The target is a DUF177 domain-containing protein from Flavobacteriia: MKKKDYNIVFSGLKLGSHSFEYEIDDSFLDILFDYHELPGLQAHVDVELTKQNTMLELNFSLKGELPVTCDLSNKPFVQPIENTFTLVVKFGEEYNDDDDVILVLPHGDYEINIAHYIYELIVLSIPLKFIHPDIEEGDLDDETRELLEKYMPRADDDDNEEEDSEEDEEDDEDEDIDPRWSKLKDLLN

The starting design is a 65-residue minibinder: PPPSEEAAEFIYRAVEDPEARQYFVRRASDDDLEFAIRVLERDEEDPEIRRFIRLLEFILAFRRQ

The site centres on the target's hydrophobic V123, L124 and L128, with L32, F33, H116 and Y119 to one side and the acidic D71, D100 and E120 around them. The binder covers it mainly with helices 2 and 4. All structures and outcomes here are computed predictions, and none has been confirmed by experiment. Each step alters the reference, the best design so far, and is compared with it.

## Step 1: R26Y, E48D, L55M, F58L

In the starting binder, R26 rests on target F85 and L124, E48 on target L128 and K129, L55 on target V123, and F58 on target Y35. With these four changed, the design is predicted to bind far worse and is dropped. It has no reliable pose, so contacts cannot identify the cause.

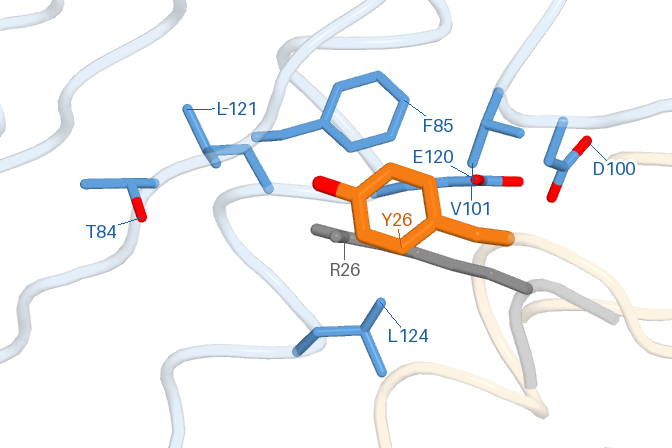
R26Y, overlaid on the reference pose near target F85 and L124, with the old side chain gray, the new one orange and target residues blue. Dashes in these pictures mark polar contacts in a single prediction; the text goes by what most predictions agree on, which may be fewer bonds.

## Step 2: P47I, L55Q

Both changes lie in helix 4, where P47 makes no lasting contact and L55 rests on target V123. The variant is a better predicted binder and becomes the reference.

Q55 still lies against V123 and adds hydrogen bonds to the target backbone at V123 and I126. I47 only grazes target L128, and binder F58 leaves target Y35. The glutamine amide probably satisfies backbone groups that leucine cannot, though removing a proline may also help the helix.

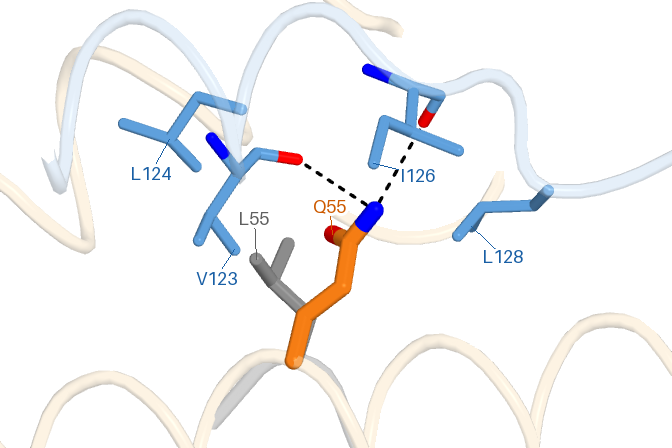
L55Q beside target V123 and I126, with the old binder overlaid on the new pose.

## Step 3: E6D, V15R, I47L, E48Q

Binder E6 has no steady partner, V15 and I47 graze target L128, and E48 lies against target L128 and K129. The changes are predicted to be harmless but bring no gain, so the reference stays. Although the pose shifts, Q48 keeps both contacts, suggesting that they do not need a negative charge.

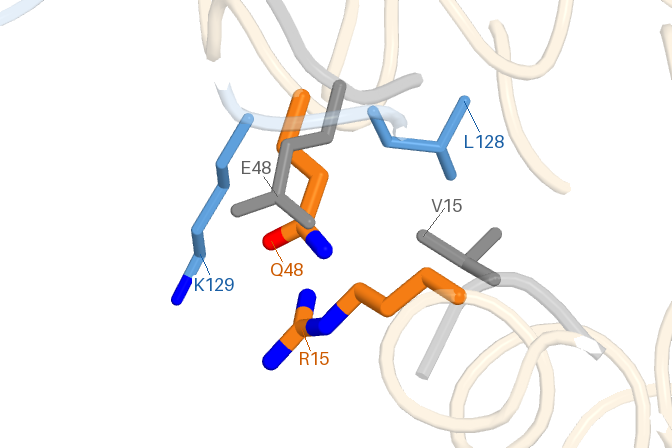
E48Q and V15R with target L128 and K129.

## Step 4: D32N, I47V, R51E, Q65Y

Binder R51 forms a salt bridge with target D71, hydrogen-bonds to the backbone of target L128, and rests on L128 and F130. Binder D32 meets target R180 and W181, I47 grazes target L128, and Q65 hydrogen-bonds to target K3. This variant is inferior by the score and is set aside.

In a shifted pose, E51 keeps only the packing against L128. Placing an acid near D71 is a plausible cause, but N32 also loses a salt bridge and Y65 a hydrogen bond.

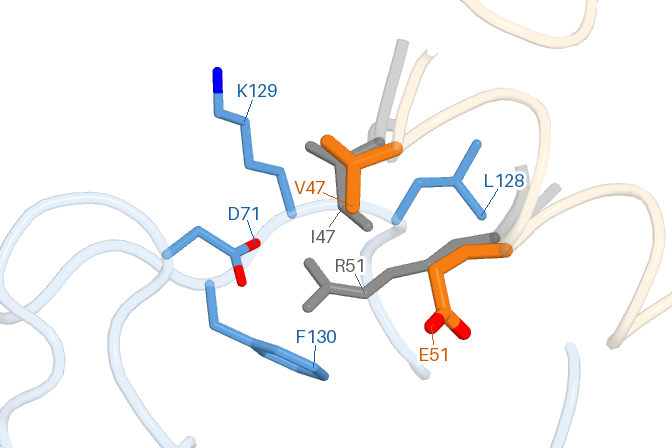
R51E and I47V near target D71, L128 and F130.

## Step 5: E6Q, R26D, F35Y, I59F

Binder E6 is free of steady contacts, while R26 touches target F85 and L124, F35 touches target W181, and I59 covers target V123 and L124. The result is a far poorer predicted binder, and the reference holds. The binder sits differently, with its D26 and F59 both meeting target T54. An acid near the target's acidic residues, or a bulky ring at position 59, may disfavor the original fit.

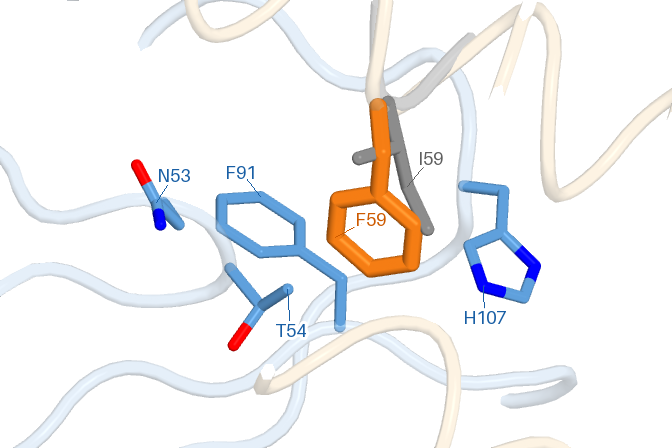
I59F with target T54, F91 and H107, the old binder overlaid on the new pose.

## Step 6: R21W, Q22S, R26K, A61W

In helix 2, R21 touches target L128, Q22 hydrogen-bonds to target N83, and R26 rests on target F85 and L124. Binder A61 has no steady partner. These changes are predicted to be very harmful and are discarded. No dependable pose emerges to explain why, although serine may be too short to reach N83.

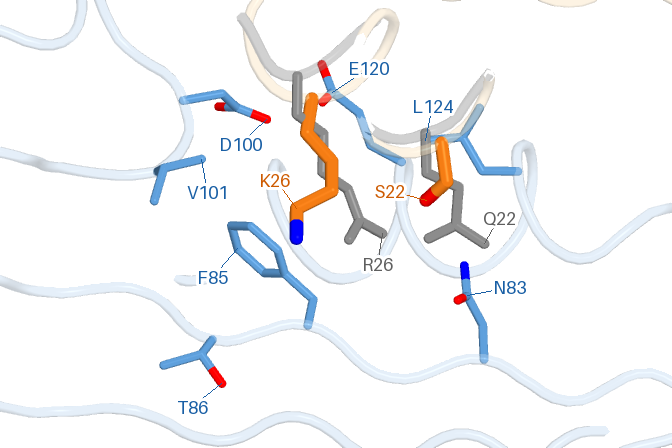
R26K and Q22S overlaid on the reference pose, near target N83, F85 and L124.

## Step 7: E9Y, F24K, D32W, F62Y

Binder F24 and D32 contact the target around W181, E9 has no regular contact, and F62 sits against target L32, H116 and Y119. The variant is predicted to bind about as well and is not adopted.

Y62 keeps those neighbors and adds target A115, while K24 and W32 lose their contacts. The W181 region may be dispensable, or a new salt bridge from binder R26 to target E120 in the shifted pose may compensate.

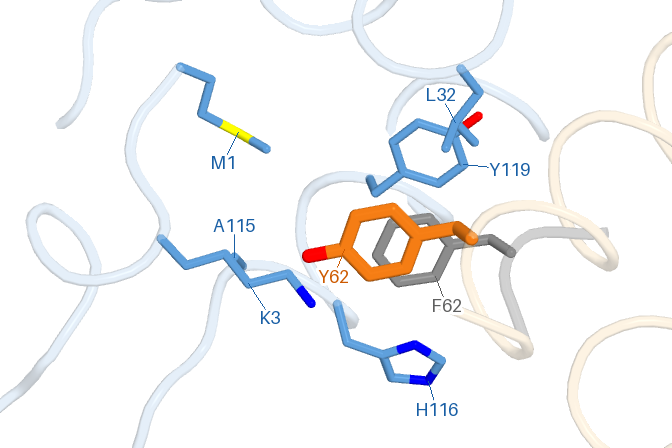
F62Y among target L32, A115, H116 and Y119.

## Step 8: P2Y, F35V, E48Y, F62L

Binder P2 has no steady partner, F35 touches target W181, E48 lies on target L128 and K129, and F62 meets target L32, H116 and Y119. By the score the two designs are level, so the reference stays. Y48 keeps the same partners, and L62 rests on target L32, F33, Y119 and E120. Position 62 apparently does not need an aromatic ring.

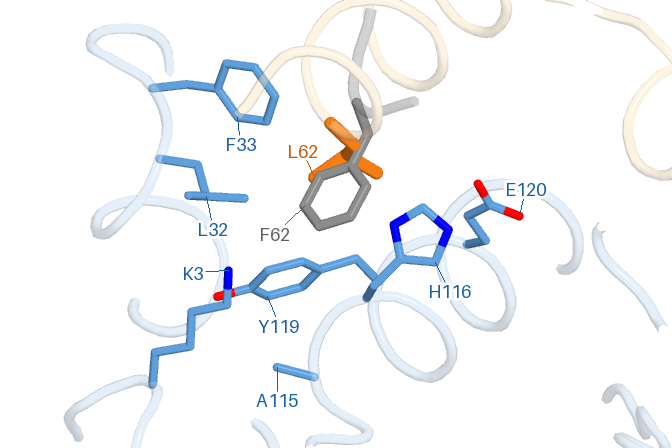
F62L among target L32, F33, Y119 and E120.

## Step 9: F10M, A20L, R51L, R63K

Binder R51 and R63 form salt bridges with target D71 and E120, respectively. Binder F10 lies along the target's W181 to L188 stretch, and A20 makes no lasting contact. The design is predicted to bind much worse and is dropped. Its pose is too uncertain to read, but leucine cannot supply R51's salt bridge or hydrogen bond, which may contribute.

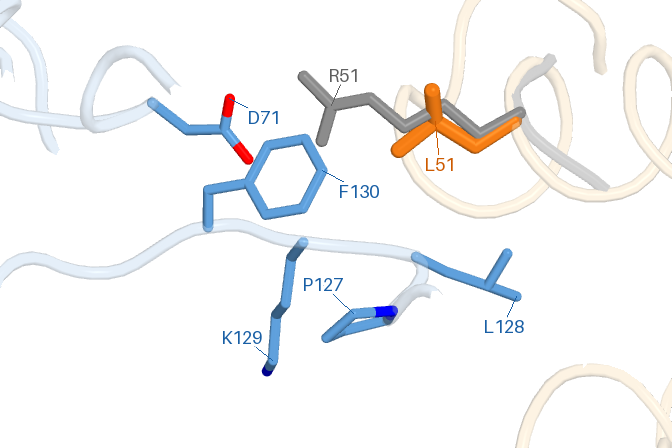
R51L overlaid on the reference pose, near target D71, L128 and F130.

## Step 10: E6D, E48Q

Two changes from step 3 return, at the binder's unengaged E6 and at E48, which touches target L128 and K129. The pair is predicted to be harmless, leaving the reference in place. Q48 keeps both contacts, again suggesting that the charge matters little.

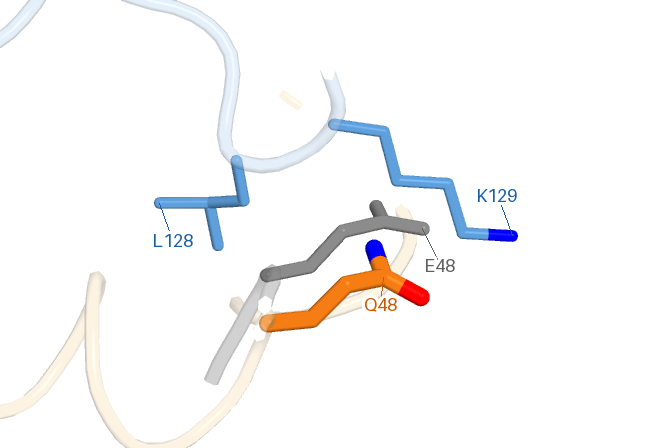
E48Q beside target L128 and K129.

## Step 11: E9A, R13Y, F58M, F62V

Binder E9 has no steady partner, and R13 touches target L188. Binder F58 rests on target E37 and has a backbone hydrogen bond to target Y119, while F62 meets target L32, H116 and Y119. The variant is superior by the score, and all four changes enter the reference.

The pose shifts, with M58 against target E37, Y119 and V123, and V62 against target F33, H116, Y119 and E120. Binder R63 gains a salt bridge to target D100 as binder R27 loses one to target D99. Replacing two rings may let helix 4 settle more snugly. A9 and Y13 make no steady contact, but their contribution cannot be separated out.

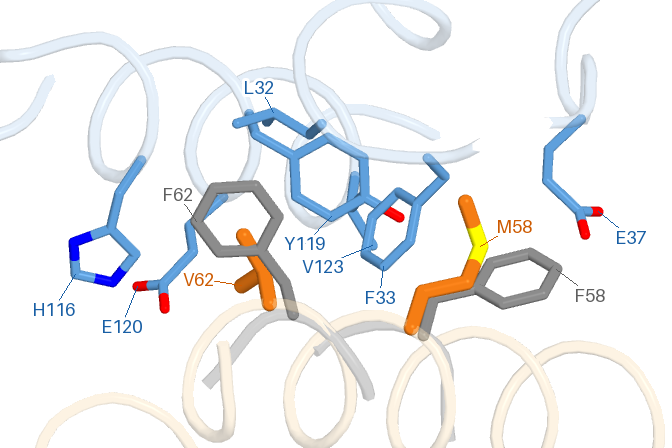
F62V and F58M with target F33, E37, Y119, E120 and V123.

## Step 12: R21Q, E48Q

Binder R21 and E48 both lean on target L128, and E48 also on target K129. Predicted binding is essentially unchanged, and neither change is kept. The glutamines preserve these contacts, which probably rely on the side chains' carbon stems more than their charged tips.

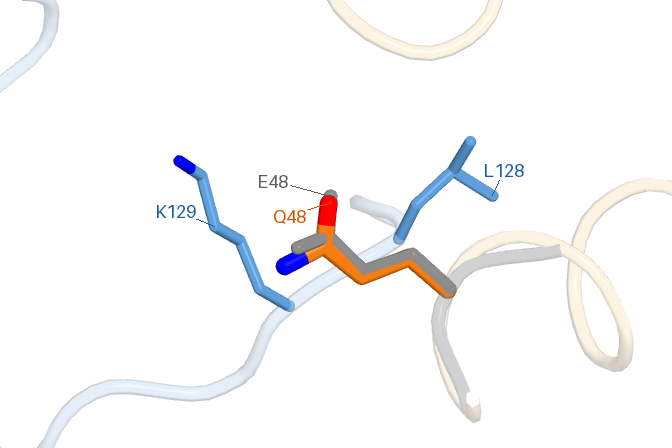
E48Q near target L128 and K129, with the old binder overlaid on the new pose.

## Step 13: E6I, F10L, R27E, V62I

Binder E6 is unengaged, F10 touches target W181 and L184, R27 touches target V101, and V62 sits among target F33, H116, Y119 and E120. This is an equally good predicted binder, so the reference stands. I62 adds target L32, E27 only brushes V101, and L10 loses its contacts, another hint that the W181 region contributes little.

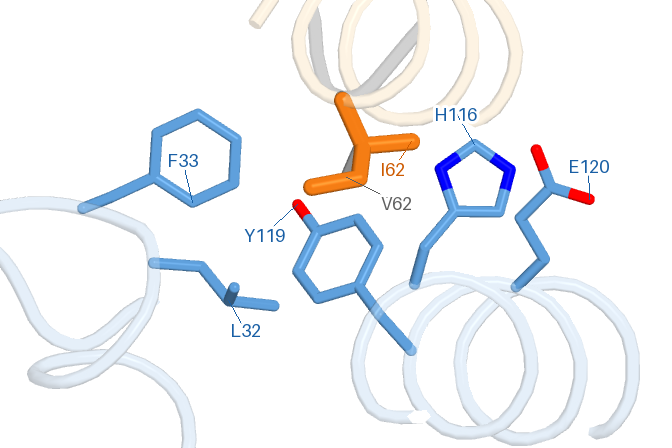
V62I among target L32, F33, H116, Y119 and E120.

## Step 14: R54E, V62I

Binder R54 hydrogen-bonds to target Y35 and forms a salt bridge with target E37, while V62 occupies the patch around target F33. Together the changes are predicted to be harmless, though they are not carried forward. E54 loses both interactions, and I62 again reaches target L32. The lost bonds may be worth little in competition with water, or the isoleucine may offset them.

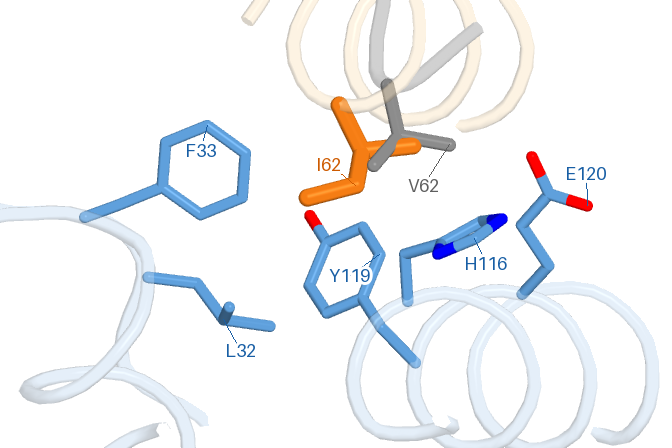
V62I facing target L32, F33 and Y119.

## Step 15: V15M, Y23I, R26V, V62M

Binder R26 now rests on target F85 and V101 and forms salt bridges with target D100 and E120. Binder V15 grazes target L128, Y23 touches target L184, and V62 sits by target F33. The variant is a poorer predicted binder and is set aside.

M62 retains valine's partners, whereas V26 keeps its packing but loses both salt bridges. As the pose shifts, binder R63 also loses its bridge to D100. Reduced charge pairing is a likely explanation, though no change is tested alone.

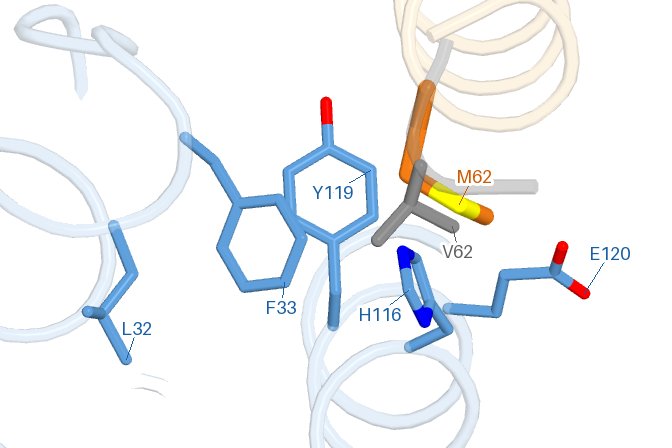
V62M with target F33, H116, Y119 and E120.

## Step 16: R26D, E48N, Q55A, I59L

Binder R26 pairs with target D100 and E120, and Q55 bonds to the target backbone at V123 and I126. Binder E48 touches target L128 and K129, and I59 touches target E120 and V123. The changes are predicted to be severely harmful, and the reference remains. No trustworthy pose results. Aspartate could be repelled by the target's acids, and alanine cannot make glutamine's hydrogen bonds.

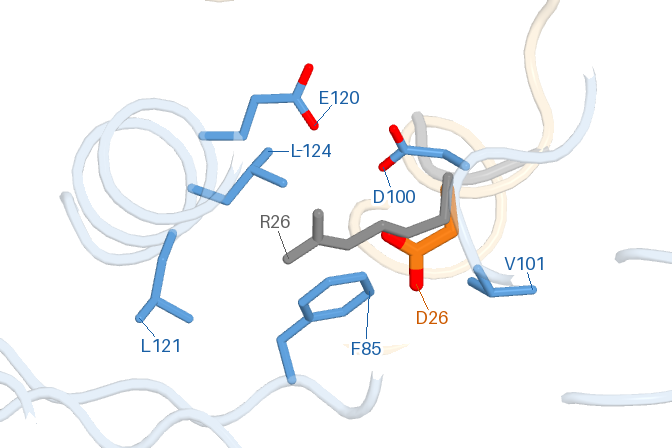
R26D overlaid on the reference pose, near target F85, D100 and E120.

## The final design and what the target wants

The best design comes from step 11. It carries E9A, R13Y, P47I, L55Q, F58M and F62V, has a confidently modelled interface, and is predicted to bind far better than the start.

Its sequence is: PPPSEEAAAFIYYAVEDPEARQYFVRRASDDDLEFAIRVLERDEEDIEIRRFIRQLEMILAVRRQ

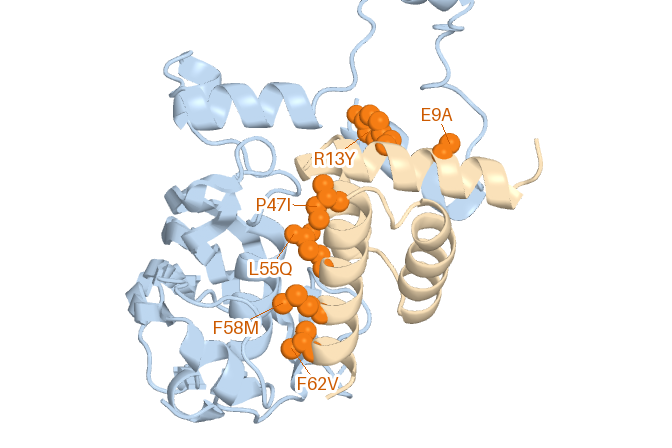
The final complex, with the target pale blue, the binder pale orange and side chains that differ from the start as orange spheres.

The predictions favor a binder that covers the target's hydrophobic centre while satisfying nearby polar groups. Binder V25, F52 and I59 cover target L124, L128 and V123, respectively. Glutamine at binder position 55 bonds to the target backbone, and Q22 bonds to target N83. Arginines meet the target's acids, R51 pairing with D71, and R26 and R63 with D100 and E120.

Toward the end of helix 4, the favored combination is a flexible methionine at 58 with a compact valine or isoleucine at 62. Binder positions 21 and 48 accept glutamine, and the contacts of R54, like those around target W181, appear less important.

The predictions argue against replacing binder R26 or R51, especially with acids that would face the target's own. Every variant lacking either arginine is predicted to bind worse, even one with lysine at 26. Replacing Q22, Q55, I59 or R63 also calls for caution. Because all these losses involve several changes at once, the importance of each position remains an inference.